A review of nanobody variants against thioredoxin

This site on thioredoxin mixes greasy side chains, on helices and strands, with charged glutamates and lysines. A binder has to cover the nonpolar surface while leaving each nearby charge with either water or a partner. The structures and binding outcomes described here all come from computation, and none has been measured.

The target sequence is: MSDKIIHLTDDSFDTDVLKADGAILVDFWAEWCGPCKMIAPILDEIADEYQGKLTVAKLNIDQNPGTAPKYGIRGIPTLLLFKTVKWRQPKWVHCLKVS

The starting nanobody is: ELQLVESGGGLVQAGGSLTVSCAASGFTYVVLDMGWSRQAPGKERELVAGIEVAVEIKYADTVKGRFTISRDNAKNTLYLQMNSLKPEDTAMYYCARKVISLSLPVSRKTYWGQGTQVTVSG

Structure prediction before any mutation:
């Protein structure tokens, strides 16, 4: 597993994603999710390749059930890309949902 | 699969302007990078302009101030506005996208369009 991936919680999401500088790719996953396993190695590669350009983060939806509903997530795996356009007001751009 | 189709190329007088477009169609992807490259006869393909997910827009030094890259997410289309065109801008212009594909096999892939010819007469 890459040591560059941020492991989010419901409590840390605001600070680590919404208020963070730059682009954050968030993987919503769970242990029971077979397809999530197929994505994990690709995320490790992206975290290495885009170090300093893109942050990769993961949120376990069983341990942290409070965040996914806020973004209308109805299934996993789901990848959302959050990109701030201003240094003090995080905004997110449209992300291509992976289903 | 992701399909990229360039359009808008043509013949233009030196000093003129032209916009080329790249329409994307296919499955939903996570787009990491997108951009334009060009290749003149007998030369290697070179990056002209790019949009990186985590980094600002980049331009080749030879086009800074004259070319503008932009996108329309609703139309899934990437644009290159080319102003103050010079004969040395004559080339085949290709768009590209680097994505995460979840089609089998799951992978990171770079997709290229077929190109659109831009010819600048002096």
């Amino acid at each position: 597993m890459s040591d560059k991936i941020i492991h989010l919680t419901d409590d840390s999401f605001d600070t680590d994603v919404l208020k963070a500088d730059g682009a954050i790719l968030v993987d919503f996953w769970a242990e029971w999710c077979g397809p999530c396993k197929m994505i994990a190695p690709i995320l490790d590669e992206i975290a290495d390749e885009y170090q300093g350009k893109l942050t990769v983060a993961k949120l376990n939806i069983d341990q942290n059930p409070g965040t996914a509903p806020k973004y209308g997530i109805r299934g996993i795996p789901t990848l959302l890309l959050f990109k701030t356009v201003k240094w003090r007001q995080p905004k997110w751009v449209h992300c291509l949902k992976v289903s | 699969e992701l399909q990229l189709v360039e359009s808008g190329g043509g013949l233009v007088q030196a000093g003129g302007s032209l916009t080329v477009s790249c329409a994307a169609s296919g499955f939903t992807y996570v787009v990491l990078d997108m951009g334009w490259s060009r290749q003149a006869p007998g030369k290697e393909r070179e990056l002209v302009a790019g949009i990186e997910v985590a980094v600002e827009i980049k331009y080749a030094d030879t086009v800074k101030g004259r070319f503008t890259i932009s996108r329309d997410n609703a139309k899934n289309t990437l644009y290159l506005q080319m102003n103050s065109l010079k004969p040395e801008d004559t080339a085949m212009y290709y768009c590209a996208r680097k994505v995460i594909s979840l089609s089998l096999p799951v992978s990171r892939k770079t997709y290229w369009g077929q190109g659109t010819q831009v010819t600048v007469s002096g």

Numbering runs sequentially along each chain, without an antibody scheme. At the start, the binder's CDR1 lies against target Ile46, Tyr50 and Leu79, and its CDR2 sits by target Lys53 and Lys83. CDR3 follows the target helix, where binder Arg108 pairs with target Glu45 and Glu49. Each variant is built on the current lead, initially this starting design, and its swaps are kept only if it takes over the lead.

The first variant changes Lys98 to Phe in CDR3, where the lysine forms a salt bridge with target Glu49. The predicted effect is to weaken binding. The model cannot place this variant reliably, so its contacts are unknown. The bulky ring may fit poorly beside the helix.

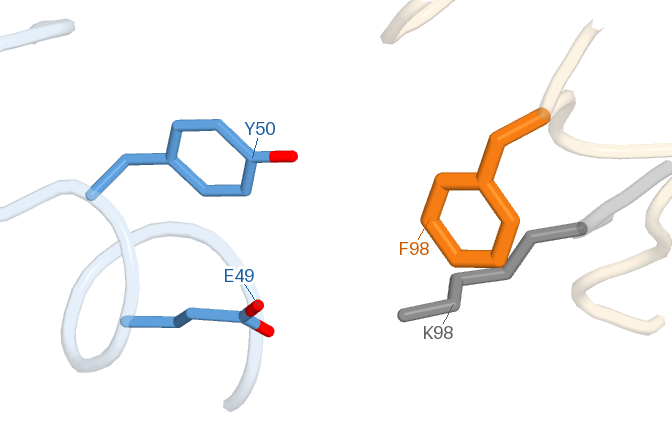
Binder Lys98 to Phe near target Glu49 and Tyr50, with the old side chain gray, the new one orange and target residues blue. The close-ups each come from a single predicted structure, whose polar contacts are dashed; the text goes by what most predictions agree on, which may be fewer bonds.

Leu32 to Ser in CDR1 comes with Ile100 to Val in CDR3. Both old residues rest on target Ile46, and the leucine also meets target Tyr50. This form is predicted to perform far worse than the current lead. No dependable bound structure emerges. Both swaps remove nonpolar bulk from the same patch, a plausible cause, though their shares cannot be separated.

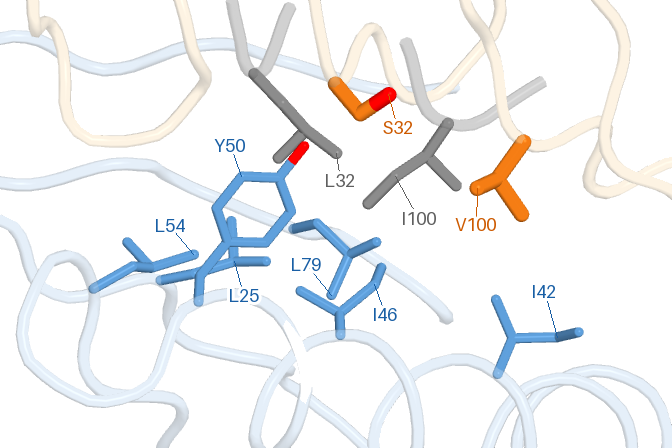
Binder Leu32 to Ser and Ile100 to Val, with target Ile42, Ile46, Tyr50 and Leu79.

Val55 to Gln alters a CDR2 residue that leans on target Lys53. For this variant, computed binding strength holds about level. The glutamine lies against target Lys83 instead, apparently trading one contact for another of similar worth.

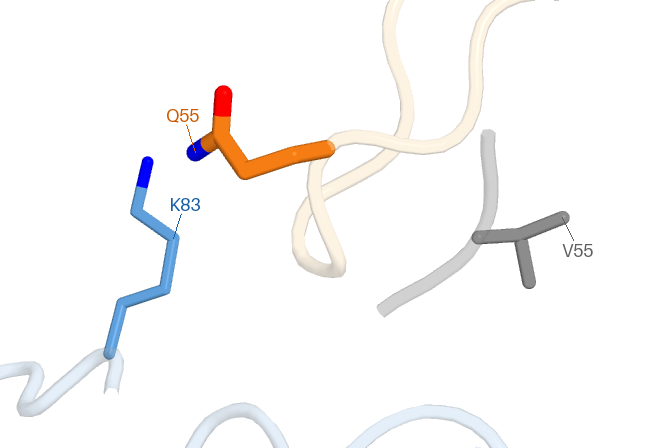
Binder Val55 to Gln beside target Lys83, with the old binder laid onto the new pose.

Tyr29 to Val in CDR1 is paired with Val106 to Ile in CDR3. The tyrosine has no lasting contact, while Val106 touches target Ile42. Introduce both and the prediction shows no real shift in binding. Val29 stays unengaged, Ile106 reaches target Pro35 and Ile39 as well as Ile42, and binder Val55 picks up target Lys83. The added packing brings no evident benefit.

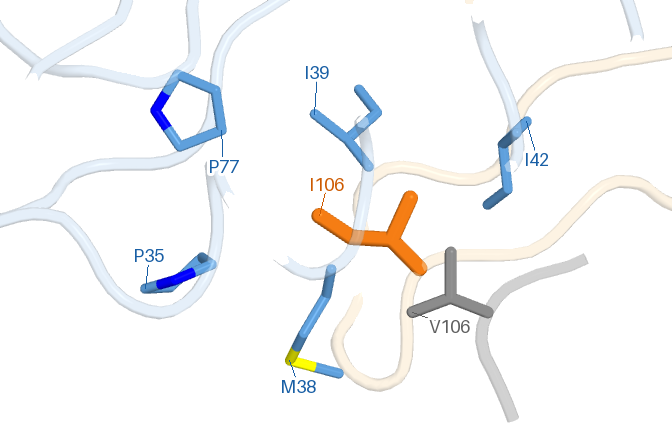
Binder Val106 to Ile among target Pro35, Met38, Ile39 and Ile42.

Ala54 to Glu in CDR2 accompanies Lys98 to Asp. The alanine sits against target Lys53 and Leu54, and the lysine pairs with target Glu49. By the model's reckoning, this variant binds about as well as the current lead. Glu54 finds no steady partner, and Asp98 only grazes target Tyr50. Binder Arg108 gains a hydrogen bond to that tyrosine but leaves target Ile42 and Glu45. The Lys98 salt bridge seems dispensable here, so its loss alone may not explain the phenylalanine result.

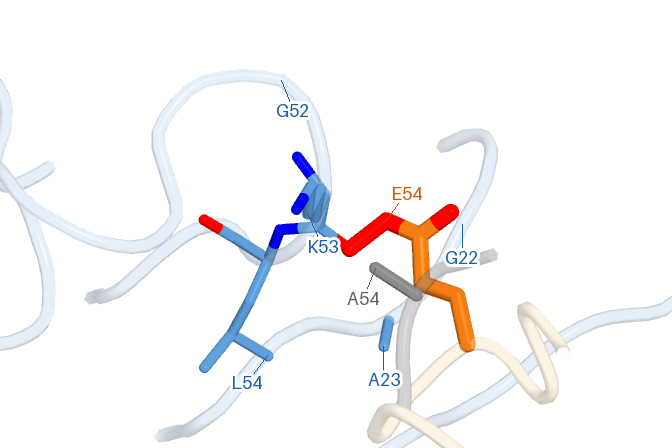
Binder Ala54 to Glu near target Ala23, Lys53 and Leu54.

Val55 to Tyr puts an aromatic ring where valine meets target Lys53. What this does to modelled binding is leave it much as it is. Like glutamine, tyrosine settles against target Lys83, suggesting that larger side chains are accommodated here but add little.

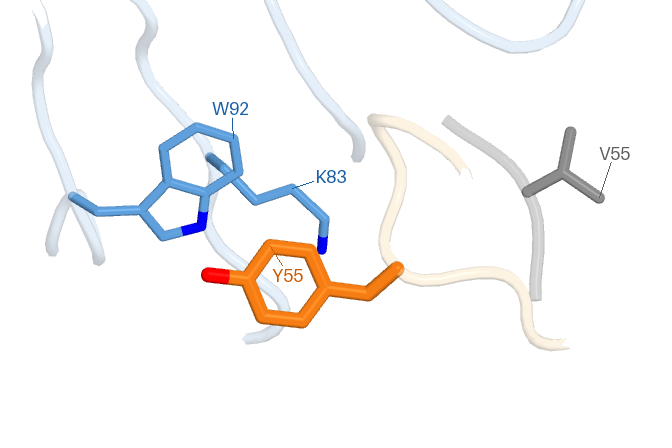
Binder Val55 to Tyr near target Lys83 and Trp92, with the old binder laid onto the new pose.

Thr28 to Asn in CDR1 is combined with Ala54 to Asp. The threonine has no stable contact, and the alanine touches target Lys53 and Leu54. This form is predicted to perform better than the current lead and replaces it, so both swaps carry forward. Asn28 brushes target Val98 and Ser99, while Asp54 makes a salt bridge with target Lys83. The charge pair is a plausible contributor, but neither swap is tested alone.

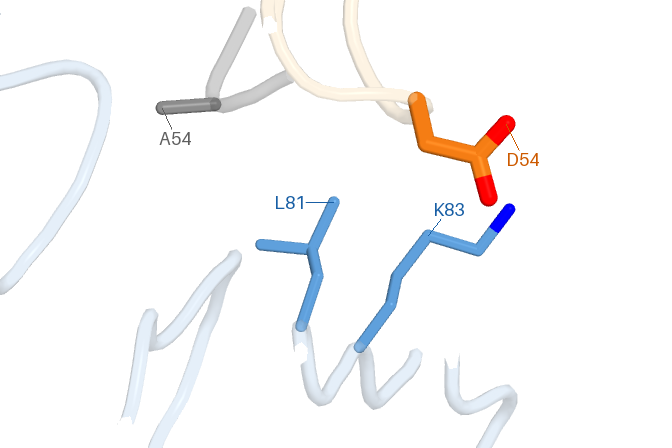
Binder Ala54 to Asp near target Leu81 and Lys83, with the old binder laid onto the new pose.

Val55 to Gly removes a side chain that now rests on target Ala23 and Lys83. Computed binding strength grows, and this variant becomes the current lead. Glycine hardly reaches Lys83, but binder Val53 and Asp54 both close on target Lys53, the aspartate forming a salt bridge with it. Glycine's small size and backbone freedom probably let its neighbors seat better, which valine, glutamine and tyrosine may not allow.

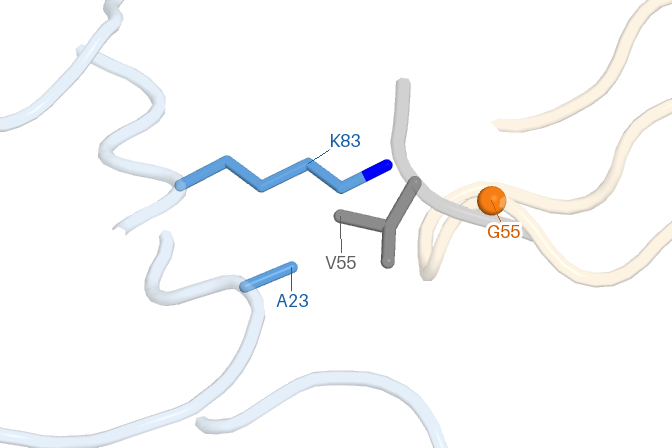
Binder Val55 to Gly beside target Ala23 and Lys83.

Leu32 to Val comes with Leu104 to Ile in CDR3. Leu32 covers target Ile46 and Tyr50, and Leu104 contacts target Met38. Make these swaps and the result is a steep decline in predicted binding. There is no trustworthy pose to inspect. Both replacements remain hydrophobic, so reach or branching probably matters at one or both positions.

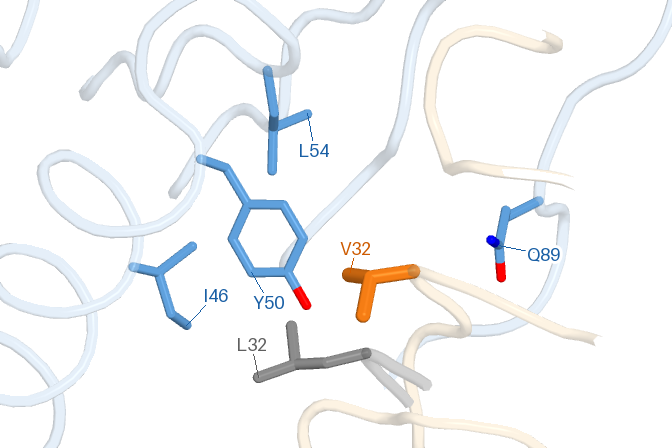
Binder Leu32 to Val near target Ile46, Tyr50 and Leu54.

Asp54 to Pro replaces the acid that lies along target Lys53 and pairs with its charge. The model rates this variant a weaker binder than the current lead. Proline still touches Lys53 and makes a backbone hydrogen bond to target Lys83, and binder Leu104 gains target Pro35. However, the salt bridge goes, and binder Glu52 and Val53 stop packing against Lys53. A generally looser fit around that lysine may be the cost.

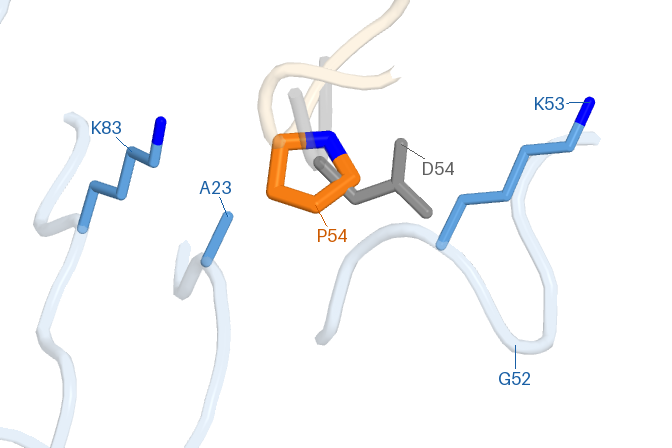
Binder Asp54 to Pro near target Ala23, Lys53 and Lys83.

Phe27 to Arg changes a CDR1 residue with no regular target contact. The swap leaves expected binding essentially as it is. Arginine finds no partner either, which probably explains why so large a chemical change matters so little.

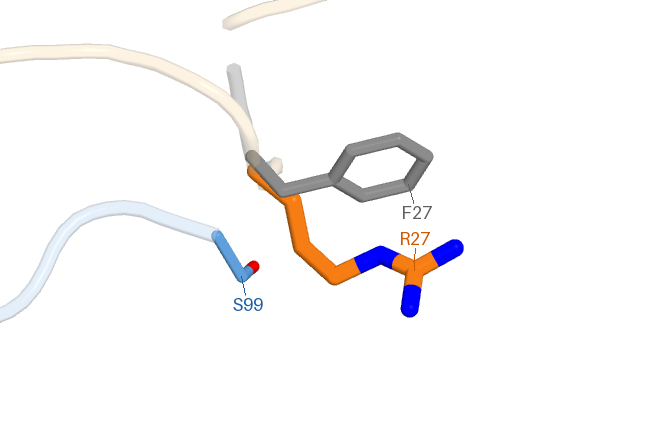
Binder Phe27 to Arg near target Ser99.

Glu56 to Ile replaces a CDR2 acid that forms a salt bridge with target Lys53. In the model, this form performs on a par with the current lead. Isoleucine makes no lasting contact, and binder Asp54 also loses its bridge to Lys53. The contacts do not explain why this is tolerated, a caution against valuing any one salt bridge too highly.

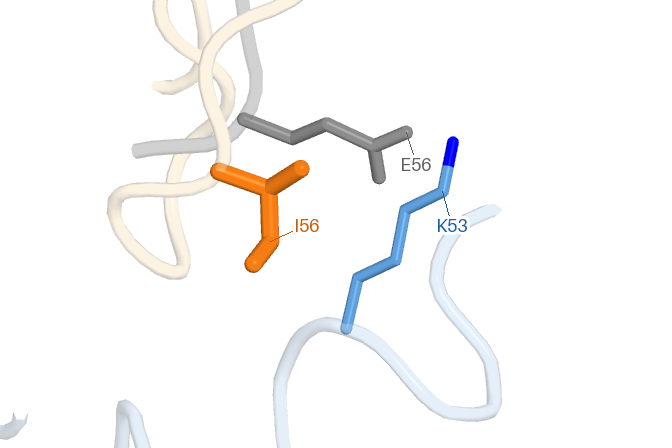
Binder Glu56 to Ile beside target Lys53.

Asn28 to His is joined by Asp54 to Ile. The asparagine skims target Val98 and Ser99, and the aspartate pairs with target Lys53. For this variant, predicted binding strength shrinks sharply. His28 has no steady contact, and Ile54 touches Lys53 without answering its charge. Binder Val53 trades that lysine for a backbone hydrogen bond to target Lys83, and binder Glu56 loses its salt bridge. A branched, greasy residue may unsettle this loop, although the histidine could share the blame.

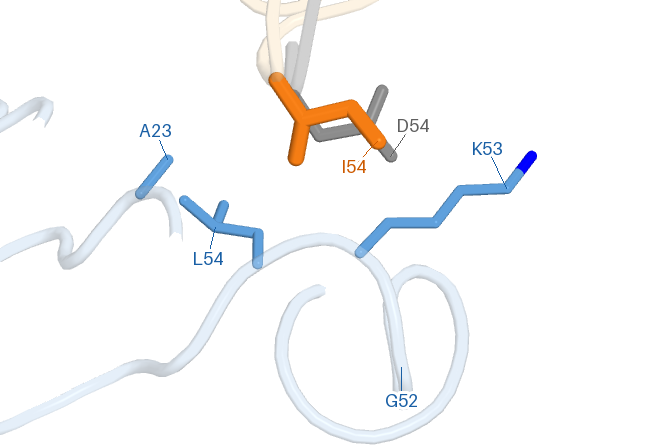
Binder Asp54 to Ile near target Ala23, Lys53 and Leu54.

Leu32 to Asp is paired with Leu104 to Tyr, changing the residue over target Ile46 and Tyr50 and the one against target Met38. Introduce the pair and modelled binding falls a long way. No reliable complex is found. Burying a carboxylate on nonpolar surface is usually costly and may be so here, but the tyrosine's part is unknown.

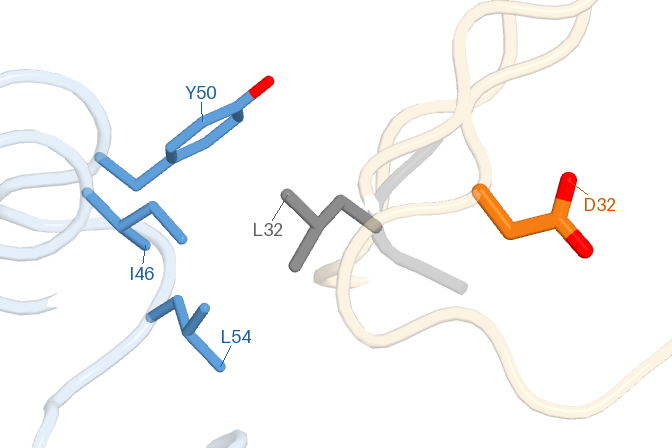
Binder Leu32 to Asp near target Ile46, Tyr50 and Leu54.

Leu32 to Ile comes with Gly55 to Lys. The leucine lies on target Ile46 and Tyr50, while the glycine just reaches target Lys83. By the model's estimate, this is a far weaker binder than the current lead. Its placement is too uncertain to give contacts. Isoleucine may be the wrong shape, or lysine may restrict the loop and repel the target's lysines, or both.

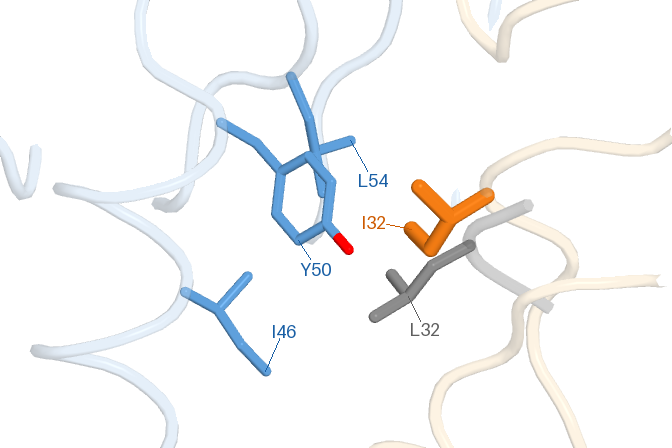
Binder Leu32 to Ile near target Ile46, Tyr50 and Leu54.

Glu56 to Asp is combined with Val106 to Pro. The glutamate pairs with target Lys53, and the valine now touches target Ile39 and Ile42. Together the swaps are predicted to strengthen binding, and both are kept. Asp56 retains the salt bridge, while Pro106 rests on target Met38 and Ile39. Binder Leu102 gains target Ile39, binder Leu104 gains target Pro35, and binder Lys58 is no longer close to the like charge of target Lys53. Better CDR3 seating and reduced repulsion could each contribute, but neither swap is isolated.

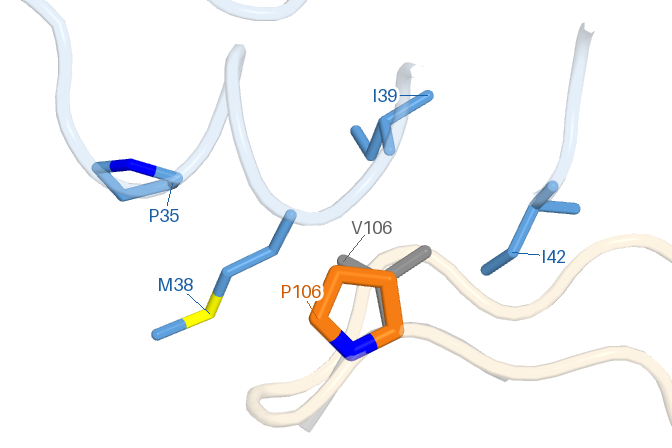
Binder Val106 to Pro among target Pro35, Met38, Ile39 and Ile42.

That variant is the best overall, carrying Thr28 to Asn, Ala54 to Asp, Val55 to Gly, Glu56 to Asp and Val106 to Pro. It is predicted to bind far better than the start, with a confidently modelled interface.

Its sequence is: ELQLVESGGGLVQAGGSLTVSCAASGFNYVVLDMGWSRQAPGKERELVAGIEVDGDIKYADTVKGRFTISRDNAKNTLYLQMNSLKPEDTAMYYCARKVISLSLPPSRKTYWGQGTQVTVSG

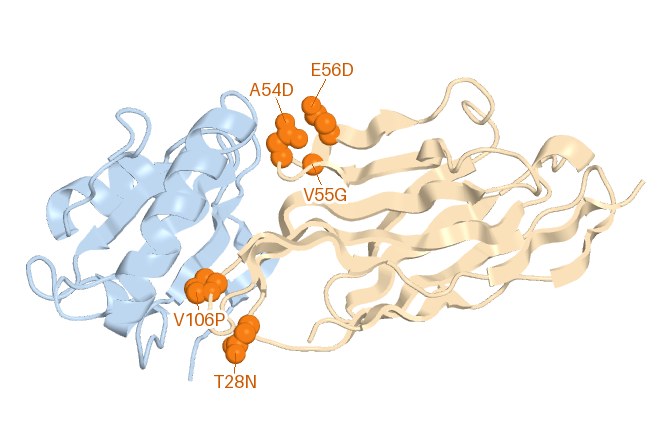
The whole final complex, with the target pale blue, the binder pale orange and side chains that differ from the start as orange spheres.

The predictions favor a close-fitting hydrophobic center with matched charges around it. Binder Leu32 covers target Ile46 and Tyr50, supported by binder Ile100 and a hydrogen bond from binder Asp33 to the tyrosine. Leucine is the safest choice at 32, since every variant replacing it fares far worse, although each has a second swap. In the favored CDR3, nonpolar Leu102, Leu104 and Pro106 cover the target helix around Pro35, Met38 and Ile39, while binder Arg108 pairs with target Glu45 and Glu49.

Facing target Lys53 and Lys83, the predictions favor a compact, acidic CDR2, with Glu52, Asp54 and Asp56 around a hydrophobic Val53 and a glycine at 55. They disfavor proline at binder position 54 and phenylalanine at 98, and paired swaps also warn against isoleucine at 54 and lysine at 55. The swaps tried at binder positions 27 and 29, which make no steady contact, bring no predicted gain.